# Substitutions in a minibinder against an Rv0428c-like SH3 domain protein

The target is histone acetyltransferase Rv0428c-like SH3 domain-containing protein.

Target sequence: MNLPEPGHRVVVRYMLPTGQATDALGELLSADAETVTVDGKRGVERIPRSAIIAAKEVPPPPAPRPRRHPSSPA

Starting binder sequence: PRIIVEAEPRYYDLGRDLREAAEMYARRNGFLSVKITLRGTVAKILIPTRELTLYKRLDIKGESDDDIYVPVVDFLMNQEPNGWIHFN

All structures here are predicted, and every binding outcome is computed from them rather than measured.

## 1. D74M and Q79Y

Q: In the binder's second helix, D74 forms a salt bridge with target R9 and touches target L25 and P62, while Q79 hydrogen-bonds to target R13 and D23. Is the D74M/Q79Y variant a stronger binder than its parent, the starting design?

A: No, it is predicted to be weaker, so the parent stays. M74 rests against target L25 and P61, and Y79 only grazes target R13. Losing the salt bridge and hydrogen bonds probably hurts, though the substitutions' effects cannot be separated.

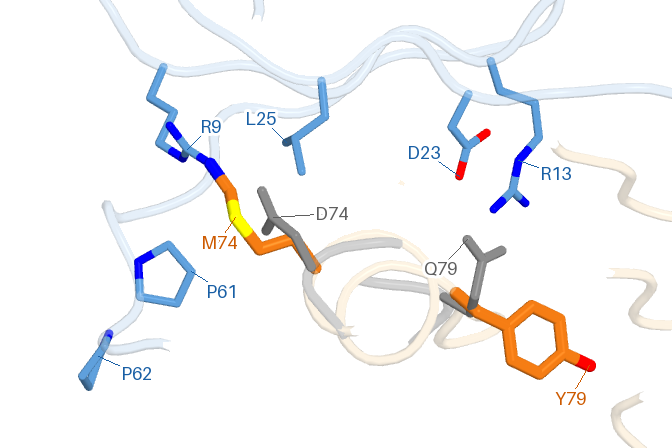
D74M and Q79Y (old side chains gray, new orange) with target R9, R13, D23 and L25 (blue). Throughout, dashed lines are the polar contacts of just the one model drawn; the text counts only contacts that most of the models share.

## 2. L54F and P71D

Q: Binder L54, on strand 4, contacts target R13 and A21, while P71, in helix 2, brushes target R42. Would L54F with P71D change binding?

A: Yes, predicted binding strengthens, and this variant becomes the parent. F54 keeps the same partners, and D71 meets target K41. An acid plausibly suits this basic patch, but either substitution could be responsible.

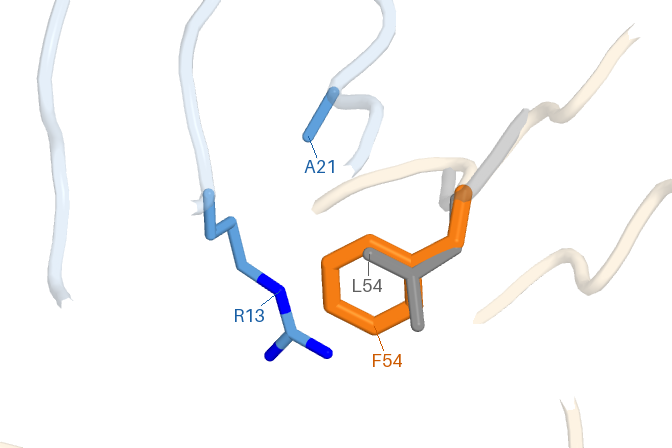
L54F with target R13 and A21.

## 3. M77F

Q: Binder M77, in helix 2, lies against target P62. Is binding lost with M77F?

A: Yes, modelled binding declines, so M77 stays. F77 meets target P59 instead, and binder V70 also loses target P62. A rigid ring may fit this proline-rich stretch less well than a flexible chain.

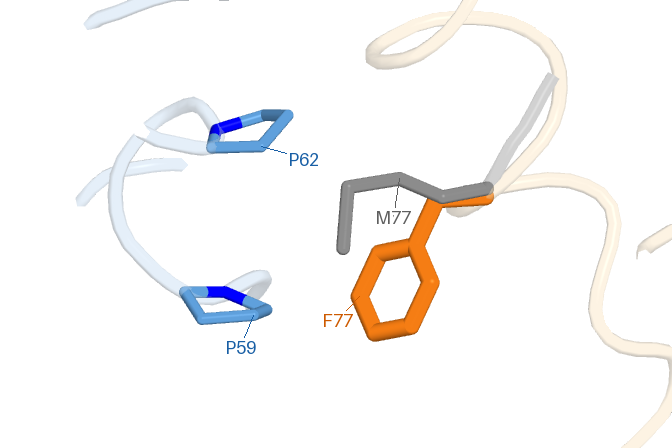
M77F with target P59 and P62.

## 4. R16G

Q: Binder R16, in helix 1, has no lasting target contact. Does R16G sacrifice binding strength?

A: No, predicted strength is preserved. Glycine makes no steady contact either, which probably explains the indifference. The parent is retained.

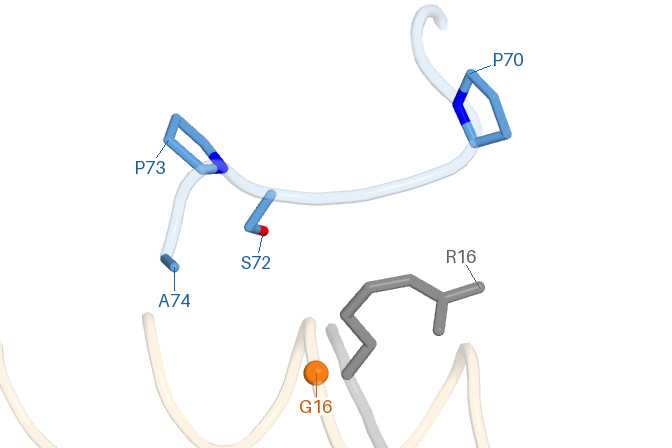
R16G with target P70, S72, P73 and A74.

## 5. N78G and N82G

Q: Binder N78, in helix 2, touches target V58, and both it and loop residue N82 make backbone hydrogen bonds to target K56. Does N78G with N82G leave the target bound more firmly?

A: No, less firmly in the prediction, so both asparagines stay. G82 keeps its bond, but G78 only skims the target. Lost packing or a looser backbone could be the cause.

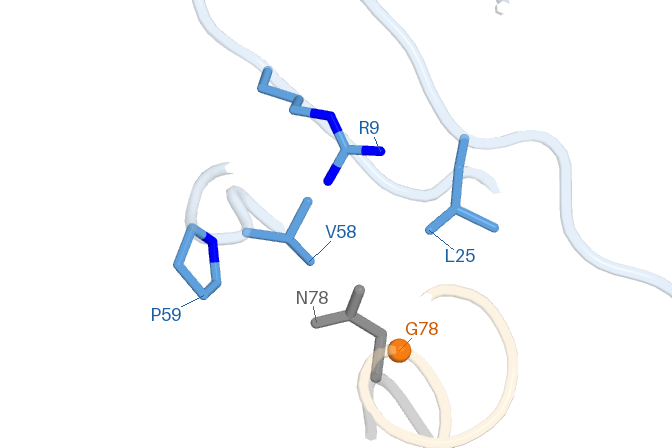
N78G with target R9, L25, V58 and P59.

## 6. E80D

Q: Binder loop residue E80 hydrogen-bonds through its backbone to target K56. Does E80D impair binding?

A: No, computed binding is left intact. D80 makes the same backbone bond, so shortening the side chain seems unimportant. The parent stays.

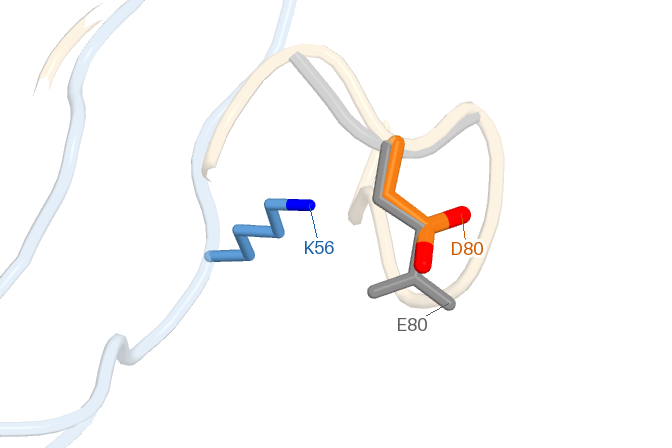
E80D with target K56.

## 7. Y55W and K56R

Q: On binder strand 4, Y55 touches target Q20 and makes backbone hydrogen bonds to target A21 and T22, while K56 bonds to the backbone of target D23. Is the Y55W/K56R variant a stronger binder than the parent?

A: No, it is predicted to be far weaker and is dropped. The hydrogen bonds survive, while W55 trades target Q20 for L16. Extra bulk may strain the strand pairing, but the contacts do not explain so large a loss.

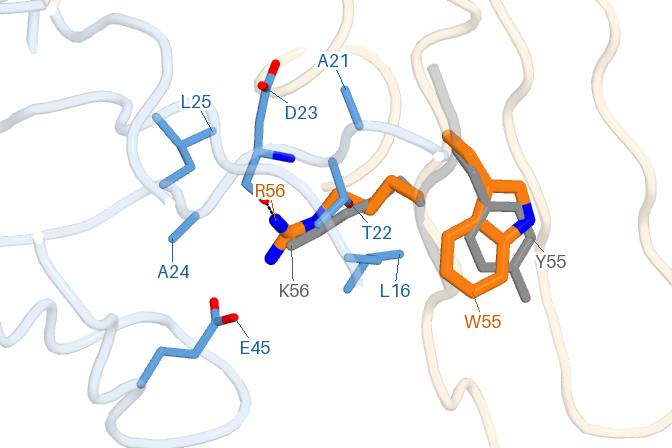
Y55W and K56R with target L16, A21, T22 and D23.

## 8. Y69W

Q: Binder Y69, in helix 2, lies against target R65 and hydrogen-bonds to it. Would Y69W bind any differently from the parent?

A: Yes, more strongly in the model, and it is carried forward. W69 gives up the hydrogen bond but covers target P64 as well as R65. The broader ring likely offers a better surface for proline and arginine.

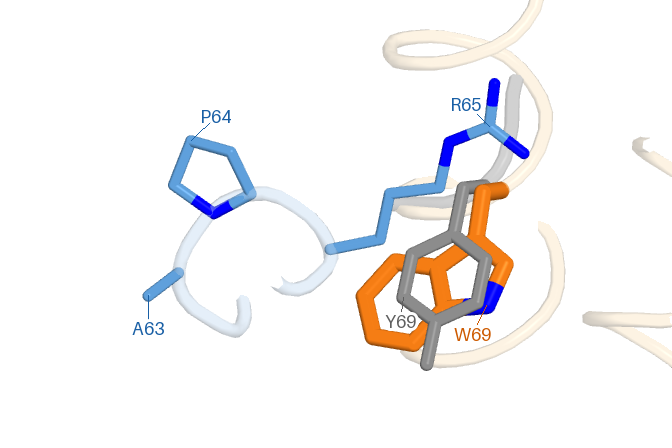
Y69W with target A63, P64 and R65.

## 9. L52F and M77R

Q: Binder loop residue L52 touches target M15, and binder M77 touches target P62. Is binding lost with L52F and M77R?

A: No, predicted binding improves, giving a new parent. F52 contacts target R13 and A21. R77 keeps target P62 and hydrogen-bonds to the backbone of target P60, despite the like charge of target R9 nearby. Binder F54 shifts to target T22 and D23, and binder K56 gains a salt bridge with target E45. Either the rearranged strand contacts or arginine's flexible, polar reach could account for the gain.

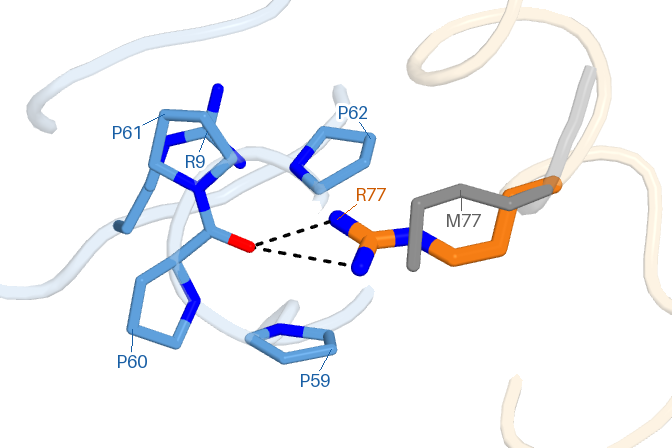
M77R with target R9, P60 and P62.

## 10. K56Y and H86W

Q: Binder K56 bonds to target D23 and E45, while binder loop residue H86 rests on target A54. Does K56Y with H86W sacrifice binding strength?

A: Yes, predicted strength falls sharply, and neither is kept. Y56 touches target D23 but makes neither bond, while W86 contacts target I53 and A54. Losing lysine's polar interactions is a plausible cause, though W86 may contribute.

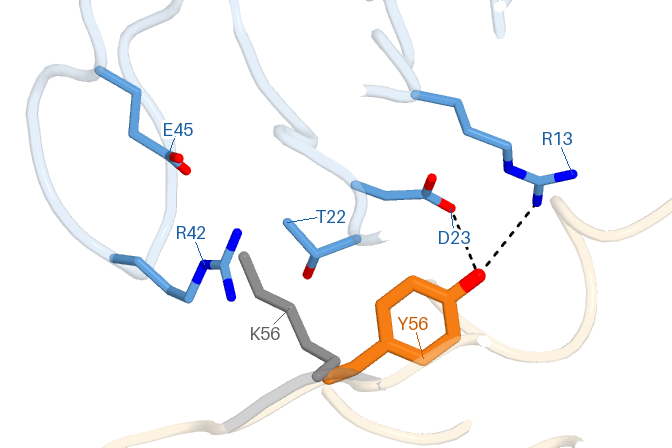
K56Y with target D23, R42 and E45.

## 11. F87V

Q: Near the binder's C-terminus, F87 contacts target L3, I52 and A54 and pairs backbones with target I53. Does F87V hold the target more firmly than the parent does?

A: No, about as firmly in the model, so F87 stays. V87 keeps the backbone bond and touches target M1, I52 and I53, suggesting that a smaller hydrophobic group suffices.

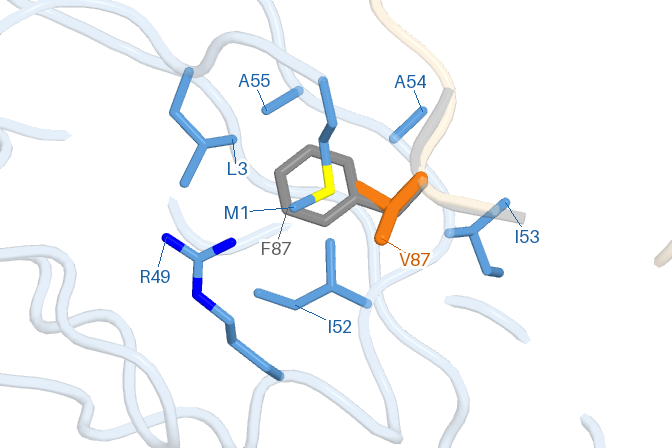
F87V with target M1, L3, I52 and I53.

## 12. Y25F and V70Q

Q: Binder Y25, in helix 1, has no stable target partner, while V70, in helix 2, touches target P62. Does Y25F with V70Q impair binding?

A: No, predicted binding is essentially unchanged, and the parent stays. F25 also lacks a partner. Q70 hydrogen-bonds to the backbone of target P62 and A63 and touches target A63 and P64. The cost of pulling water off glutamine may offset those bonds.

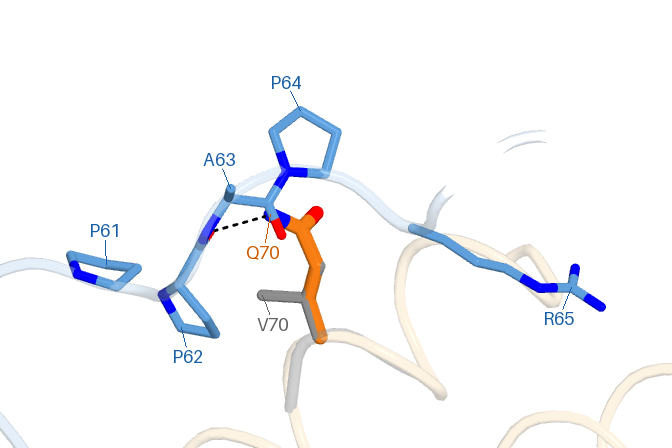
V70Q with target P62, A63 and P64.

## 13. Y55F

Q: Binder Y55 leans on target Q20, its backbone bonded to target A21 and T22. Is the Y55F variant a stronger binder than the parent?

A: No, it is predicted to be equivalent and is not adopted. F55 retains all these contacts, so the hydroxyl appears dispensable.

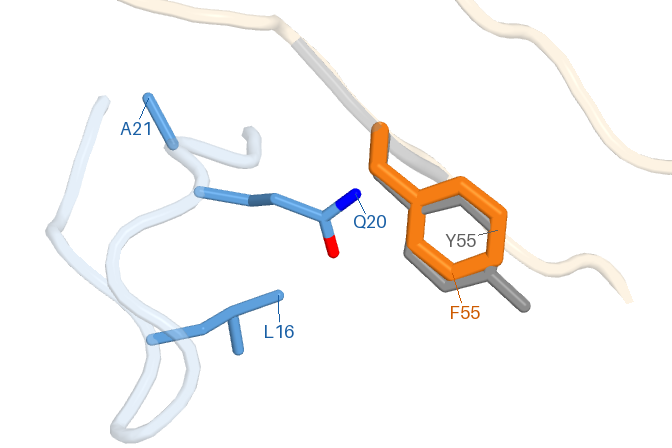
Y55F with target L16, Q20 and A21.

## 14. D13E and Y55F

Q: Binder D13, in helix 1, grazes target R65, and binder Y55 lies along target Q20 to T22. Would D13E with Y55F bind any differently?

A: No, computed binding is much the same, and the parent stays. F55 again keeps its contacts, and E13 has no steady partner, suggesting that the glancing contact contributes little.

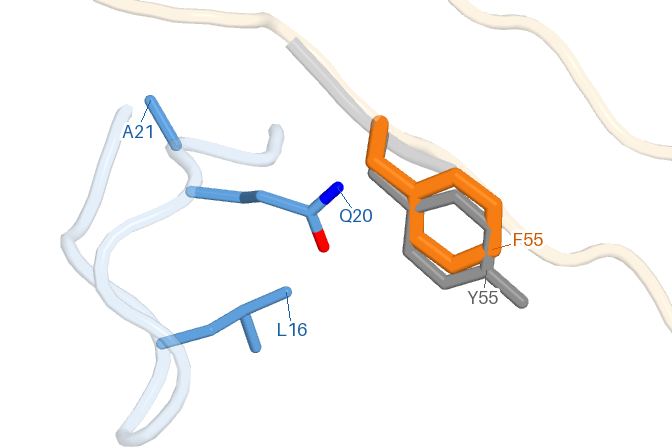
Y55F beside target L16, Q20 and A21.

## 15. L14K and E63H

Q: Binder L14, in helix 1, just reaches target R65, while loop residue E63 forms salt bridges with target K41 and R42. Is binding lost with L14K and E63H?

A: Yes, predicted binding declines steeply, and both are discarded. H63 touches target R42 without either bridge, and K14 has no lasting contact. Binder D66 loses its bridge to target R65, although new bridges form elsewhere. Removing the acid may be costly, and lysine may disturb the packing of helix 1.

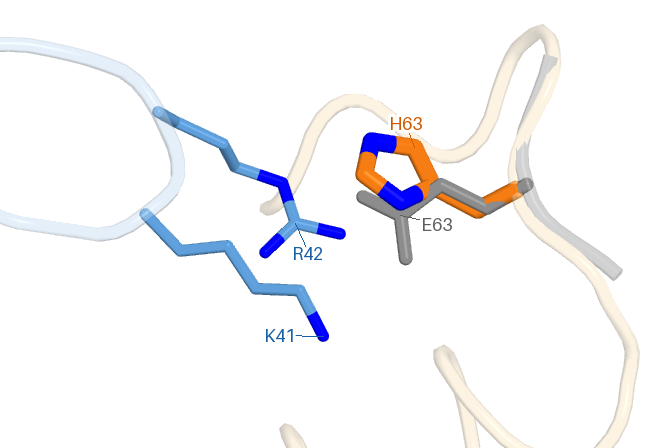
E63H with target K41 and R42.

## 16. Y55F and V70Q

Q: Binder Y55 runs beside target Q20 to T22, and binder V70 meets target P62. Does Y55F with V70Q sacrifice binding strength?

A: No, modelled strength is preserved, and the parent stays. F55 holds its contacts, while Q70 bonds to the backbone of target P62 and A63 and touches target P64. Again, the added bonds seem to bring no net benefit.

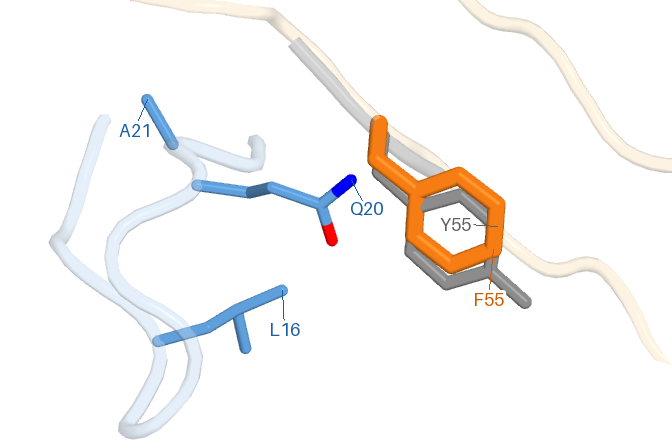
Y55F alongside target L16, Q20 and A21.

## What the target wants

The best design carries L52F, L54F, Y69W, P71D and M77R. It is predicted to bind far better than the start, with a confidently modelled interface.

Final binder sequence: PRIIVEAEPRYYDLGRDLREAAEMYARRNGFLSVKITLRGTVAKILIPTREFTFYKRLDIKGESDDDIWVDVVDFLRNQEPNGWIHFN

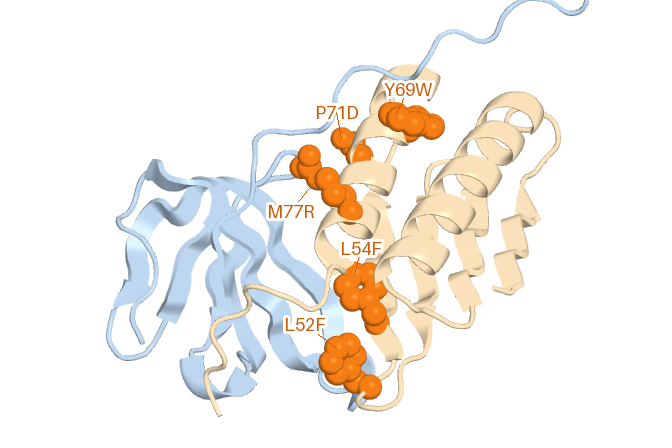
The final complex, with the target pale blue, the binder pale orange and substituted side chains as orange spheres.

The predictions favor backbone pairing at two sites: binder T53 and Y55 with target A21, and binder I85 and F87 with target A55 and I53. Aromatic side chains at binder positions 52, 54, 55 and 84 pack alongside. Position 55 accepts tyrosine or phenylalanine, and 87 phenylalanine or valine.

They also favor complementary charges: binder E63 and D71 facing target K41 and R42, D74 facing target R9, K56 facing target E45, and D17, E20 and D66 around target R65 and R68. Along the target's proline-rich stretch, they favor tryptophan at binder position 69 and a flexible chain at 77, while 70 accepts valine or glutamine.

The predictions argue against M77F. They also disfavor D74M/Q79Y, N78G/N82G and especially Y55W/K56R, K56Y/H86W and L14K/E63H, although the blame within each pair remains unresolved.